# Side-chain swaps in a nanobody against a helix-turn-helix regulator

The target was a helix-turn-helix transcriptional regulator from Eubacteriales.

Target sequence: MTYNDNIKRLREQHGMSQAEVANAIGVSKAAVCGWELGNKTLSIANLCCLADLFLVTTDEILGRRSK

Starting nanobody, numbered sequentially along the chain: EVQLQASGGGLVQAGGSLRLSCAASGRTEDIFMMAWFRQAPGKEREFVTAILWDSGSASYTDSVKGRFTISRDNAKNTVYLEMNSLKPEDTAVYYCATNTPVYDGGSPIKGYDVYWGQGTQVTVSS

Here is the predicted structure of the unmutated complex.
């Protein structure tokens, strides 16, 4: 699976709404929604911030842990 | 600048219970979330549970729902993990972790500082 499914899974795992994630990392709710739907590109800065917010690695978000 | 001290691990028989503690010290005013992760030998670290500091809202990975409970004592800046109905599959080193937001200048920046405690061993014998 791609990073958009992982962002949704991690958000729901941590009990957060899209609005709460957006507020926590300083983006619009539309940006979070776009990432989860695959309609918007995730920047490296936002990737790192999401990893730190969810207490995971960037590899976990990107789905690179299966090697 | 947050220090985390995890404790409460031990050896217990299957079906038993343990209570883990994670005490935060240092700059704790802006804690966003506290969480427990675990790592079994030869496996990758996995999420167990988290609690949002302001709301007290808790979430759990599916394999521990109904058996583990996370709670917070605001006065002590401490979270607890009550583990009931323990299974051999729960054997792992349990780590607590937390994050605090970063703010730079007159504008918010994207980022959190992340802090990890040392682990505490939980061993569940069959």
């Amino acid at each position: 699976m791609t990073y958009n499914d992982n962002i949704k899974r991690l958000r729901e795992q941590h009990g957060m709404s899209q609005a709460e994630v957006a507020n926590a990392i300083g983006v619009s709710k539309a940006a979070v929604c776009g990432w989860e739907l695959g309609n918007k590109t995730l920047s490296i800065a936002n990737l790192c911030c999401l990893a730190d917010l969810f207490l995971v690695t960037t590899d976990e978000i990107l789905g690179r842990r299966s090697k | 600048e947050v220090q985390l001290q995890a404790s409460g691990g031990g050896l217990v028989q299957a079906g038993g219970s343990l209570r883990l503690s994670c005490a935060a010290s240092g700059r704790t005013e802006d804690i966003f979330m506290m969480a427990w992760f675990r790592q079994a030998p030869g496996k990758e670290r996995e999420f167990v549970t988290a609690i949002l500091w302001d709301s007290g809202s808790a979430s759990y990975t599916d394999s521990v729902k109904g058996r583990f409970t996370i709670s917070r004592d605001n006065a002590k800046n401490t979270v607890y993990l009550e583990m009931n109905s323990l299974k051999p599959e729960d054997t792992a080193v349990y780590y607590c972790a937390t994050n605090t937001p970063v703010y730079d200048g007159g504008s918010p920046i994207k980022g959190y500082d992340v802090y990890w405690g040392q682990g505490t061993q939980v061993t569940v014998s069959s």

Every complex described here was modelled, and every binding outcome was predicted from those models rather than measured.

1. The first design carried T98G in the binder's CDR3, and the modelled interface was essentially unchanged. Threonine had only grazed the target's L55, and glycine did the same, so this side chain seemed to contribute little. The binder's K110 also slipped off target residues N46 and C49, at no evident cost. The starting nanobody remained the baseline.

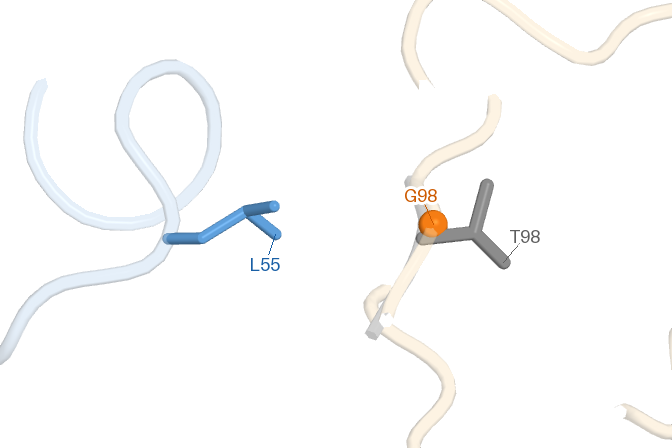
T98G near the target's L55, with the old side chain in gray, the new one in orange and target residues in blue. Only one of the repeated predictions is pictured each time, with dashes for its possible hydrogen bonds; some don't hold up in repeat predictions, and the text doesn't count them.

2. With L52F in CDR2, the modelled interface deteriorated. Leucine had brushed the target's M16, and the larger phenylalanine packed against it. Meanwhile, the binder's F32 lost the target's A24, and its K110 lost target residues N46 and C49. The ring may have bought its contact by disturbing the fit elsewhere, and the swap was dropped.

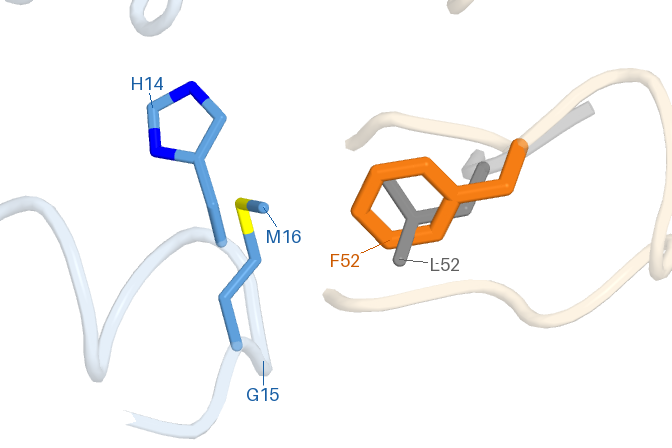
L52F beside target residues H14, G15 and M16.

3. Next came A97Y, at the base of CDR3, and the modelled interface deteriorated sharply. Alanine had sat just within reach of the target's L55. With tyrosine, the nanobody could not be placed reliably on the target, perhaps because the position had no room for a large ring. Alanine stayed.

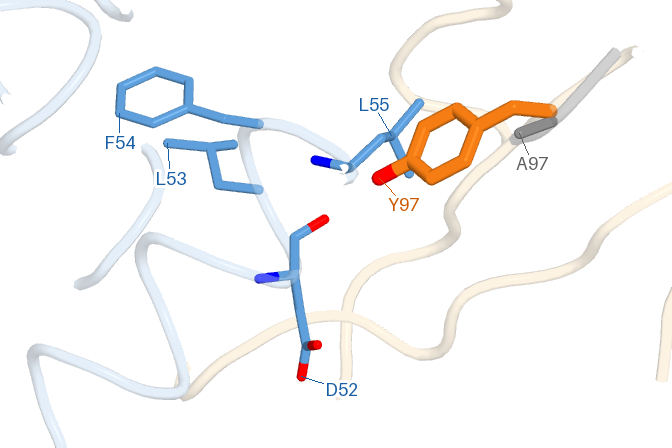
A97Y laid onto the baseline's pose, with target residues D52, L53, F54 and L55.

4. The swap I109F in CDR3 improved the modelled interface. Isoleucine had made no lasting contact, whereas phenylalanine lay against the target's I25 and C49. Its broad, nonpolar ring probably reached a hydrophobic patch that the shorter side chain had missed. The neighbouring binder residue K110 again let go of the target's N46 and C49, which suggested that those contacts were dispensable. This design became the baseline.

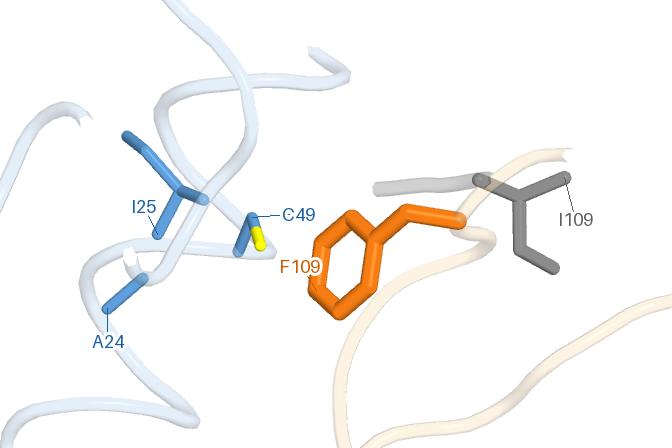
I109F with target residues A24, I25 and C49.

5. When N99R was introduced in CDR3, the modelled interface deteriorated severely. Asparagine had hydrogen-bonded to the target's backbone at D52 and L53 while resting against L55. Arginine left no trustworthy binding arrangement. Backbone hydrogen bonds demand particular distances and angles, which a short amide could presumably meet and a long, charged side chain could not. The baseline kept N99.

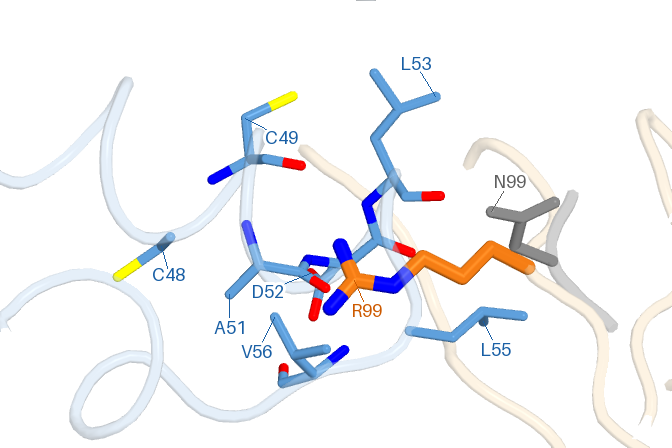
N99R overlaid on the baseline's pose, among target residues including D52, L53 and L55.

6. Y112E, further along CDR3, made the modelled interface deteriorate greatly. Tyrosine had covered the target's A24, C49, D52 and L53 and formed a hydrogen bond to the backbone of A24. The glutamate design had no dependable pose. Losing the ring likely uncovered a mostly nonpolar surface, and a negative charge near the target's D52 may have added repulsion. The swap was discarded.

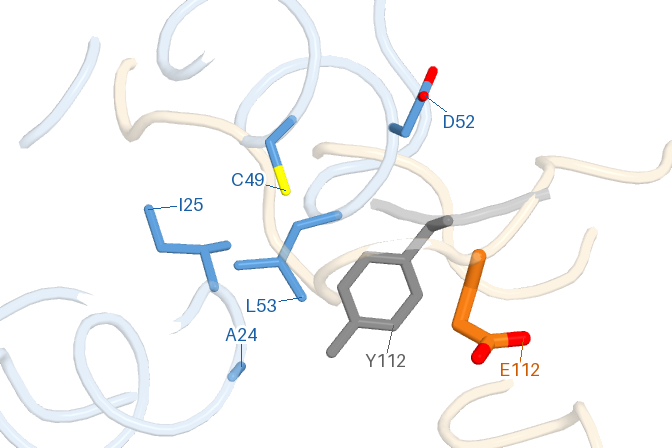
Y112E placed on the baseline's pose, with target residues A24, I25, C49, D52 and L53.

7. This design paired M33K in CDR1 with L52M in CDR2, and the modelled interface improved. At binder position 33, methionine had simply leaned on the target's H14, while lysine hydrogen-bonded both to that histidine and to the target's backbone at L53. At position 52, methionine skimmed the target's M16 much as leucine had. The binder's F109 lost its contact with the target's C49. The new hydrogen bonds offered a plausible explanation, but neither swap was tested alone. Both entered the baseline.

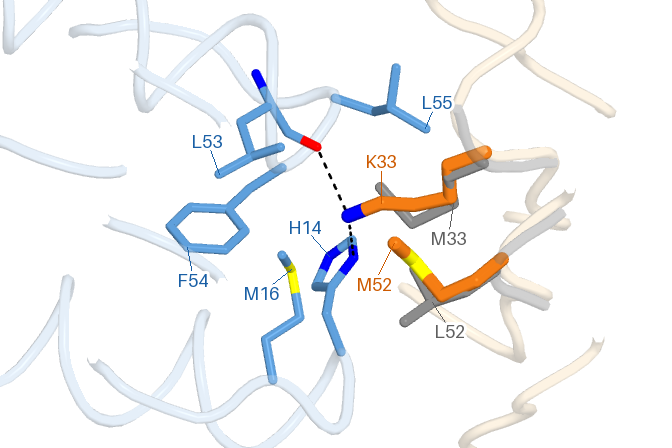
M33K and L52M with target residues H14, M16, L53, F54 and L55.

8. After K33R in CDR1, the modelled interface deteriorated markedly. Arginine kept a hydrogen bond to the target's H14 and packed against it, but lacked lysine's bond to the target's L53 backbone. Positive charge alone was apparently insufficient, and lysine's compact amino group may have been better shaped to bridge these two stretches of the target. Lysine was retained.

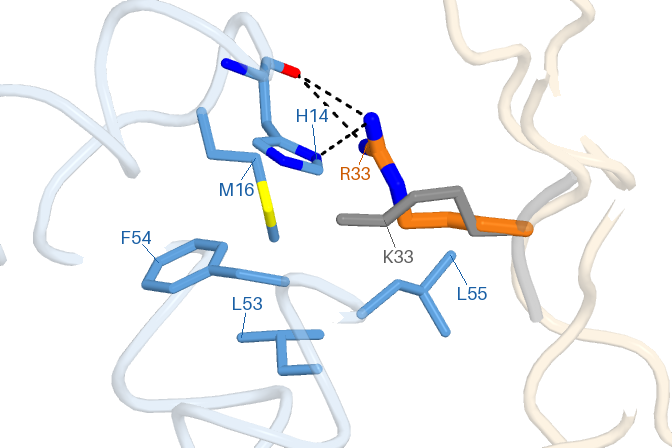
K33R among target residues including H14, L53 and L55.

9. S59R in CDR2 and G111E in CDR3 were made together, and the modelled interface deteriorated steeply. Serine had hydrogen-bonded to the target's backbone at Q13 and H14 and nestled against H14, while glycine had lightly touched the target's C49. No credible pose emerged for the pair. Arginine may have broken the close backbone contacts, or glutamate may have strained a loop that needed glycine's flexibility. The effects could not be separated, and neither swap was kept.

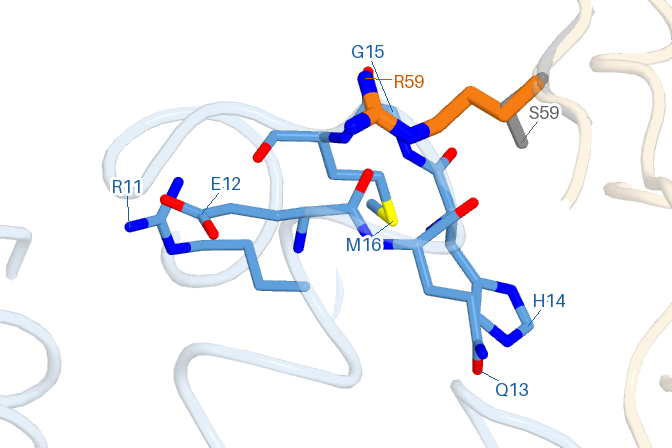
S59R superimposed on the baseline's pose, with target residues R11 through M16.

10. With K33V in CDR1, the modelled interface deteriorated substantially. Valine, short and nonpolar, could make neither of lysine's hydrogen bonds to the target's H14 and L53, and it only grazed the target's L55. The binder's S59 also lost its bond to the target's H14 backbone. Both arginine and valine had now failed to span H14 and L53, which supported the idea that this bridge mattered. The baseline stood.

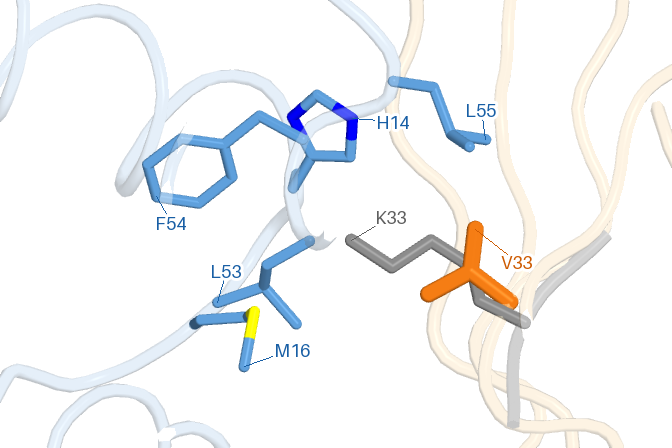
K33V with target residues including H14, L53 and L55.

11. Combining M52Y in CDR2 with V114A in CDR3 left the modelled interface about level. Where methionine had skimmed the target's M16, tyrosine packed against it and hydrogen-bonded to the target's H14 backbone. Alanine, however, kept only a trace of valine's contact with the target's D52 and L55. Elsewhere in the binder, N99 traded its hydrogen bond to the target's L53 for packing, F32 left the target's A24, and S59 lost its bond to the target's H14. The binder's D113 also came close to the target's D52, another negative charge. Gains and losses may have cancelled, and neither swap was carried forward.

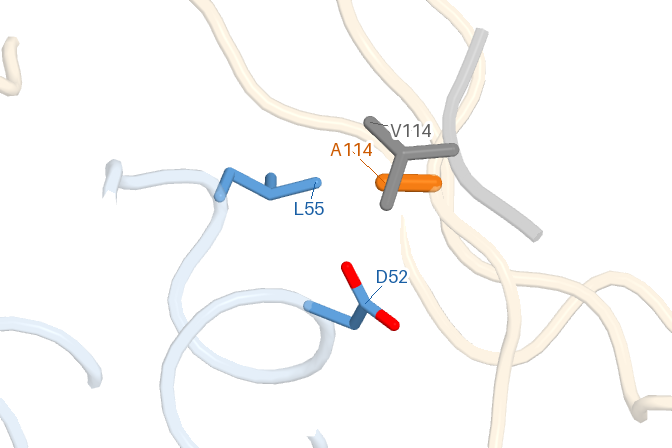
V114A beside target residues D52 and L55.

12. A50N followed in CDR2, and the modelled interface improved. Alanine had scarcely reached the target's H14, but asparagine both rested against it and hydrogen-bonded to it. A modestly longer polar side chain seemed well suited to histidine, whose ring can donate or accept hydrogen bonds. The binder's K33 also gained packing against the target's L55, and its F109 recovered the target's C49, although its S59 gave up the bond to the H14 backbone. A50N joined the baseline.

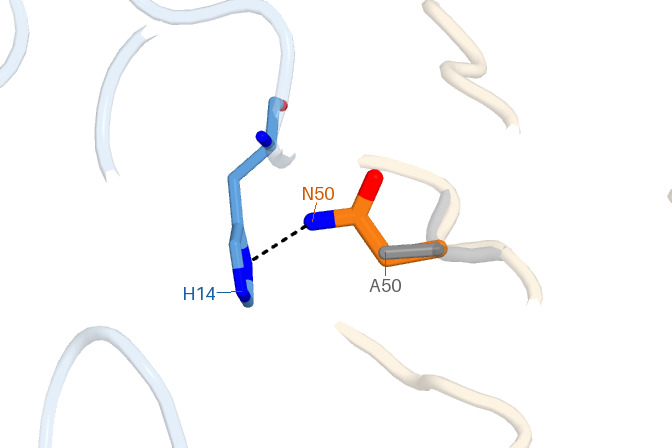
A50N next to the target's H14.

13. The CDR3 swap P108G made no appreciable difference to the modelled interface. Neither proline nor glycine held a steady contact with the target, and the loop apparently tolerated the added backbone freedom. Proline stayed in the baseline.

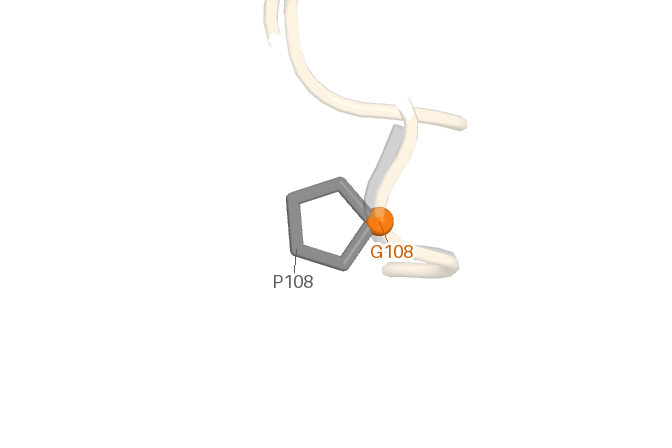
P108G, with no target residue close enough to be drawn.

14. Under A58T in CDR2 and K110R in CDR3, the modelled interface held steady. Neither position engaged the target consistently, before or after. Although each adjoined a contacting binder residue, S59 or F109, their own side chains appeared to matter little. Neither swap was adopted.

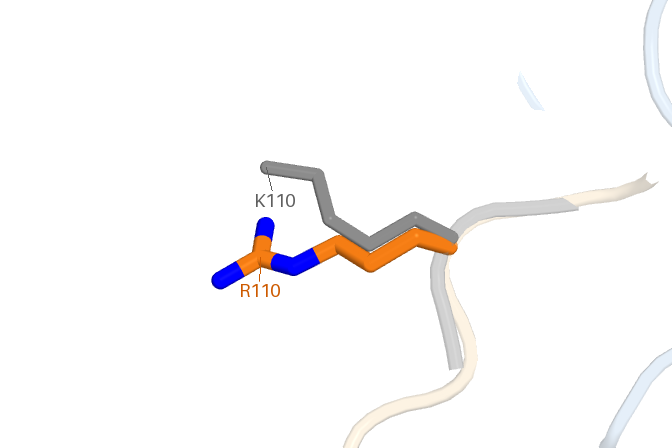
K110R, with no target residue near enough to show.

15. S59K was tried in CDR2, and the modelled interface deteriorated heavily. In this baseline, serine hydrogen-bonded to the target's backbone at Q13 and G15 and sat against H14. Lysine lay along the target's H14 and G15 but made neither bond, and the binder's N50 lost its packing against H14. As with the earlier design containing arginine here, a long, charged side chain seemed a poor substitute for a small hydroxyl close to the backbone. Serine was kept.

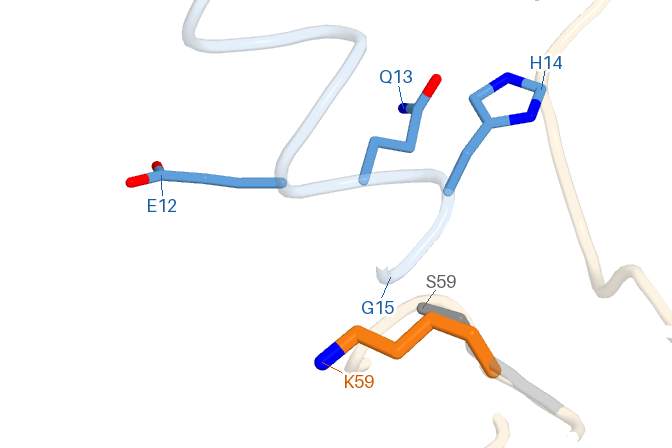
S59K with target residues E12, Q13, H14 and G15.

16. On making Y112V in CDR3, the modelled interface deteriorated. Tyrosine had covered the target's A24 and L53 and bonded to the A24 backbone, whereas valine touched the target's D52 and L53 and missed A24. The binder's N50 and N99 lost their hydrogen bonds to the target's H14 and L53, respectively. Its K33 shifted its packing from the target's L55 to L53, and its A97 and P108 picked up the target's L55 and N23. This looked like a rearrangement in which new packing failed to repay the lost hydrogen bonds. Tyrosine remained.

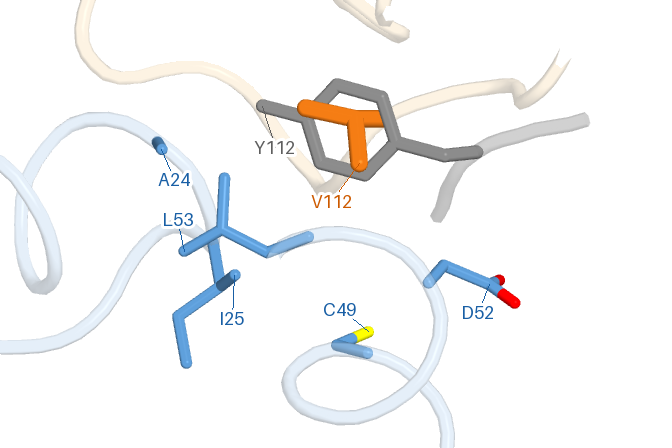
Y112V with target residues A24, I25, C49, D52 and L53.

17. F32Y in CDR1 came with T98Y in CDR3, and the modelled interface deteriorated. Either ring at binder position 32 packed against the target's M16, A24 and L53, and either residue at 98 only brushed the target's L55. The contacts therefore did not explain the result. A hydroxyl in a nonpolar patch or extra bulk at the loop's base might have been responsible, and both swaps were set aside.

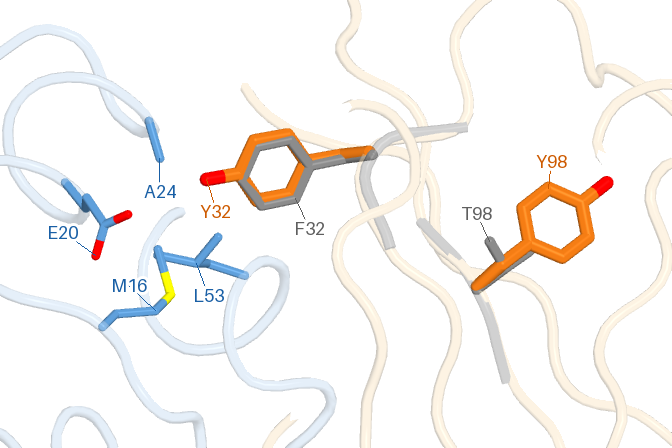
F32Y and T98Y with target residues M16, E20, A24 and L53.

18. In the design with N50Y in CDR2 and N99V in CDR3, the modelled interface deteriorated drastically. The binder's N50 had hydrogen-bonded to the target's H14, and its N99 to the target's backbone at D52 and L53. With both replaced, the nanobody's placement became uncertain. Tyrosine may have crowded the histidine, and valine's side chain could form no hydrogen bonds, but their separate effects were unknown. Both asparagines were retained.

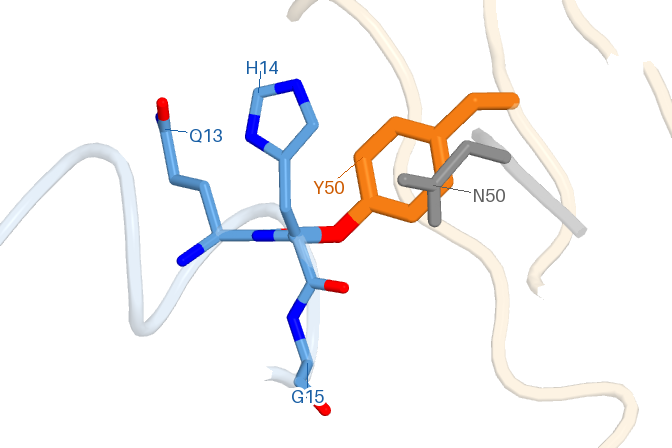
N50Y laid over the baseline's pose, with target residues Q13, H14 and G15.

19. With S107G in CDR3, the modelled interface stayed much the same. Neither serine nor glycine made a persistent target contact. The binder's Y112 gained packing against the target's C49, without a clear benefit, and the swap was not taken up.

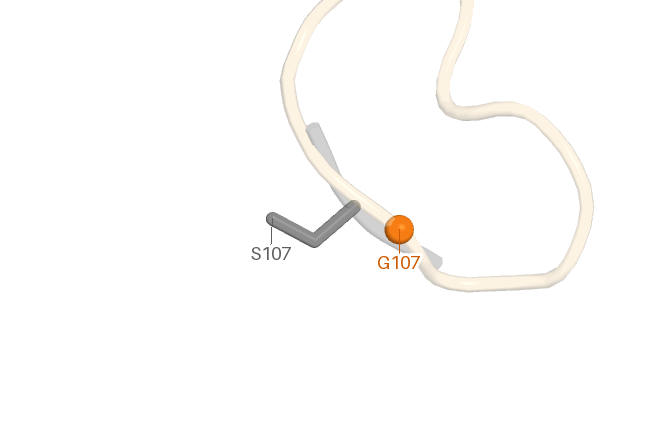
S107G, with no target residue within drawing range.

The best design overall was design 12, which carried M33K, A50N, L52M and I109F. Its modelled interface was greatly improved over the start and was predicted with confidence.

Final sequence: EVQLQASGGGLVQAGGSLRLSCAASGRTEDIFKMAWFRQAPGKEREFVTNIMWDSGSASYTDSVKGRFTISRDNAKNTVYLEMNSLKPEDTAVYYCATNTPVYDGGSPFKGYDVYWGQGTQVTVSS

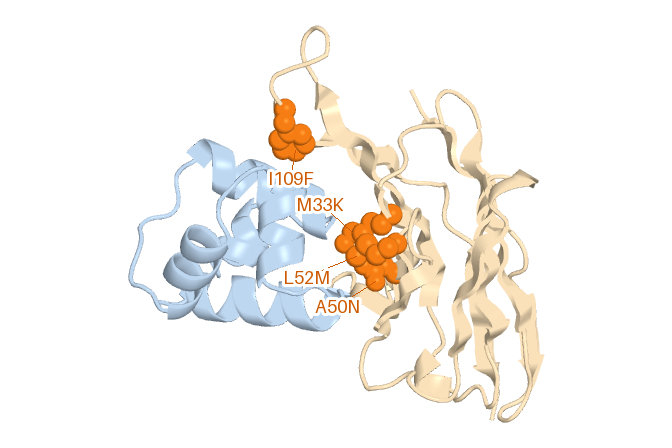
The whole final complex, with the target in pale blue, the binder in pale orange and side chains that differ from the start as orange spheres.

For this target, the predictions favored closely fitted hydrogen bonds flanked by aromatic packing. The polar contacts came from lysine at binder position 33, bridging the target's H14 and L53 backbone, and from three short side chains. These were asparagine at 50 for the target's H14, serine at 59 for its Q13 and G15 backbone, and asparagine at 99 for its D52 and L53 backbone.

On the nonpolar surface formed by the target's M16, A24, I25, C49 and L53, the models preferred phenylalanine at binder positions 32 and 109 and tyrosine at 112, which also bonded to the A24 backbone. Supporting contacts came from the binder's F37 and V114 at the target's L55, its F47 at the target's Q13 and H14, and its M52 at the target's M16.

The predictions argued against long, charged side chains at binder positions 59 and 99, arginine or valine at 33, a bulky ring at 97, phenylalanine at 52, and removal of the ring at 112. Swaps that stayed out of contact, at 58, 107, 108 and 110, brought no predicted gain.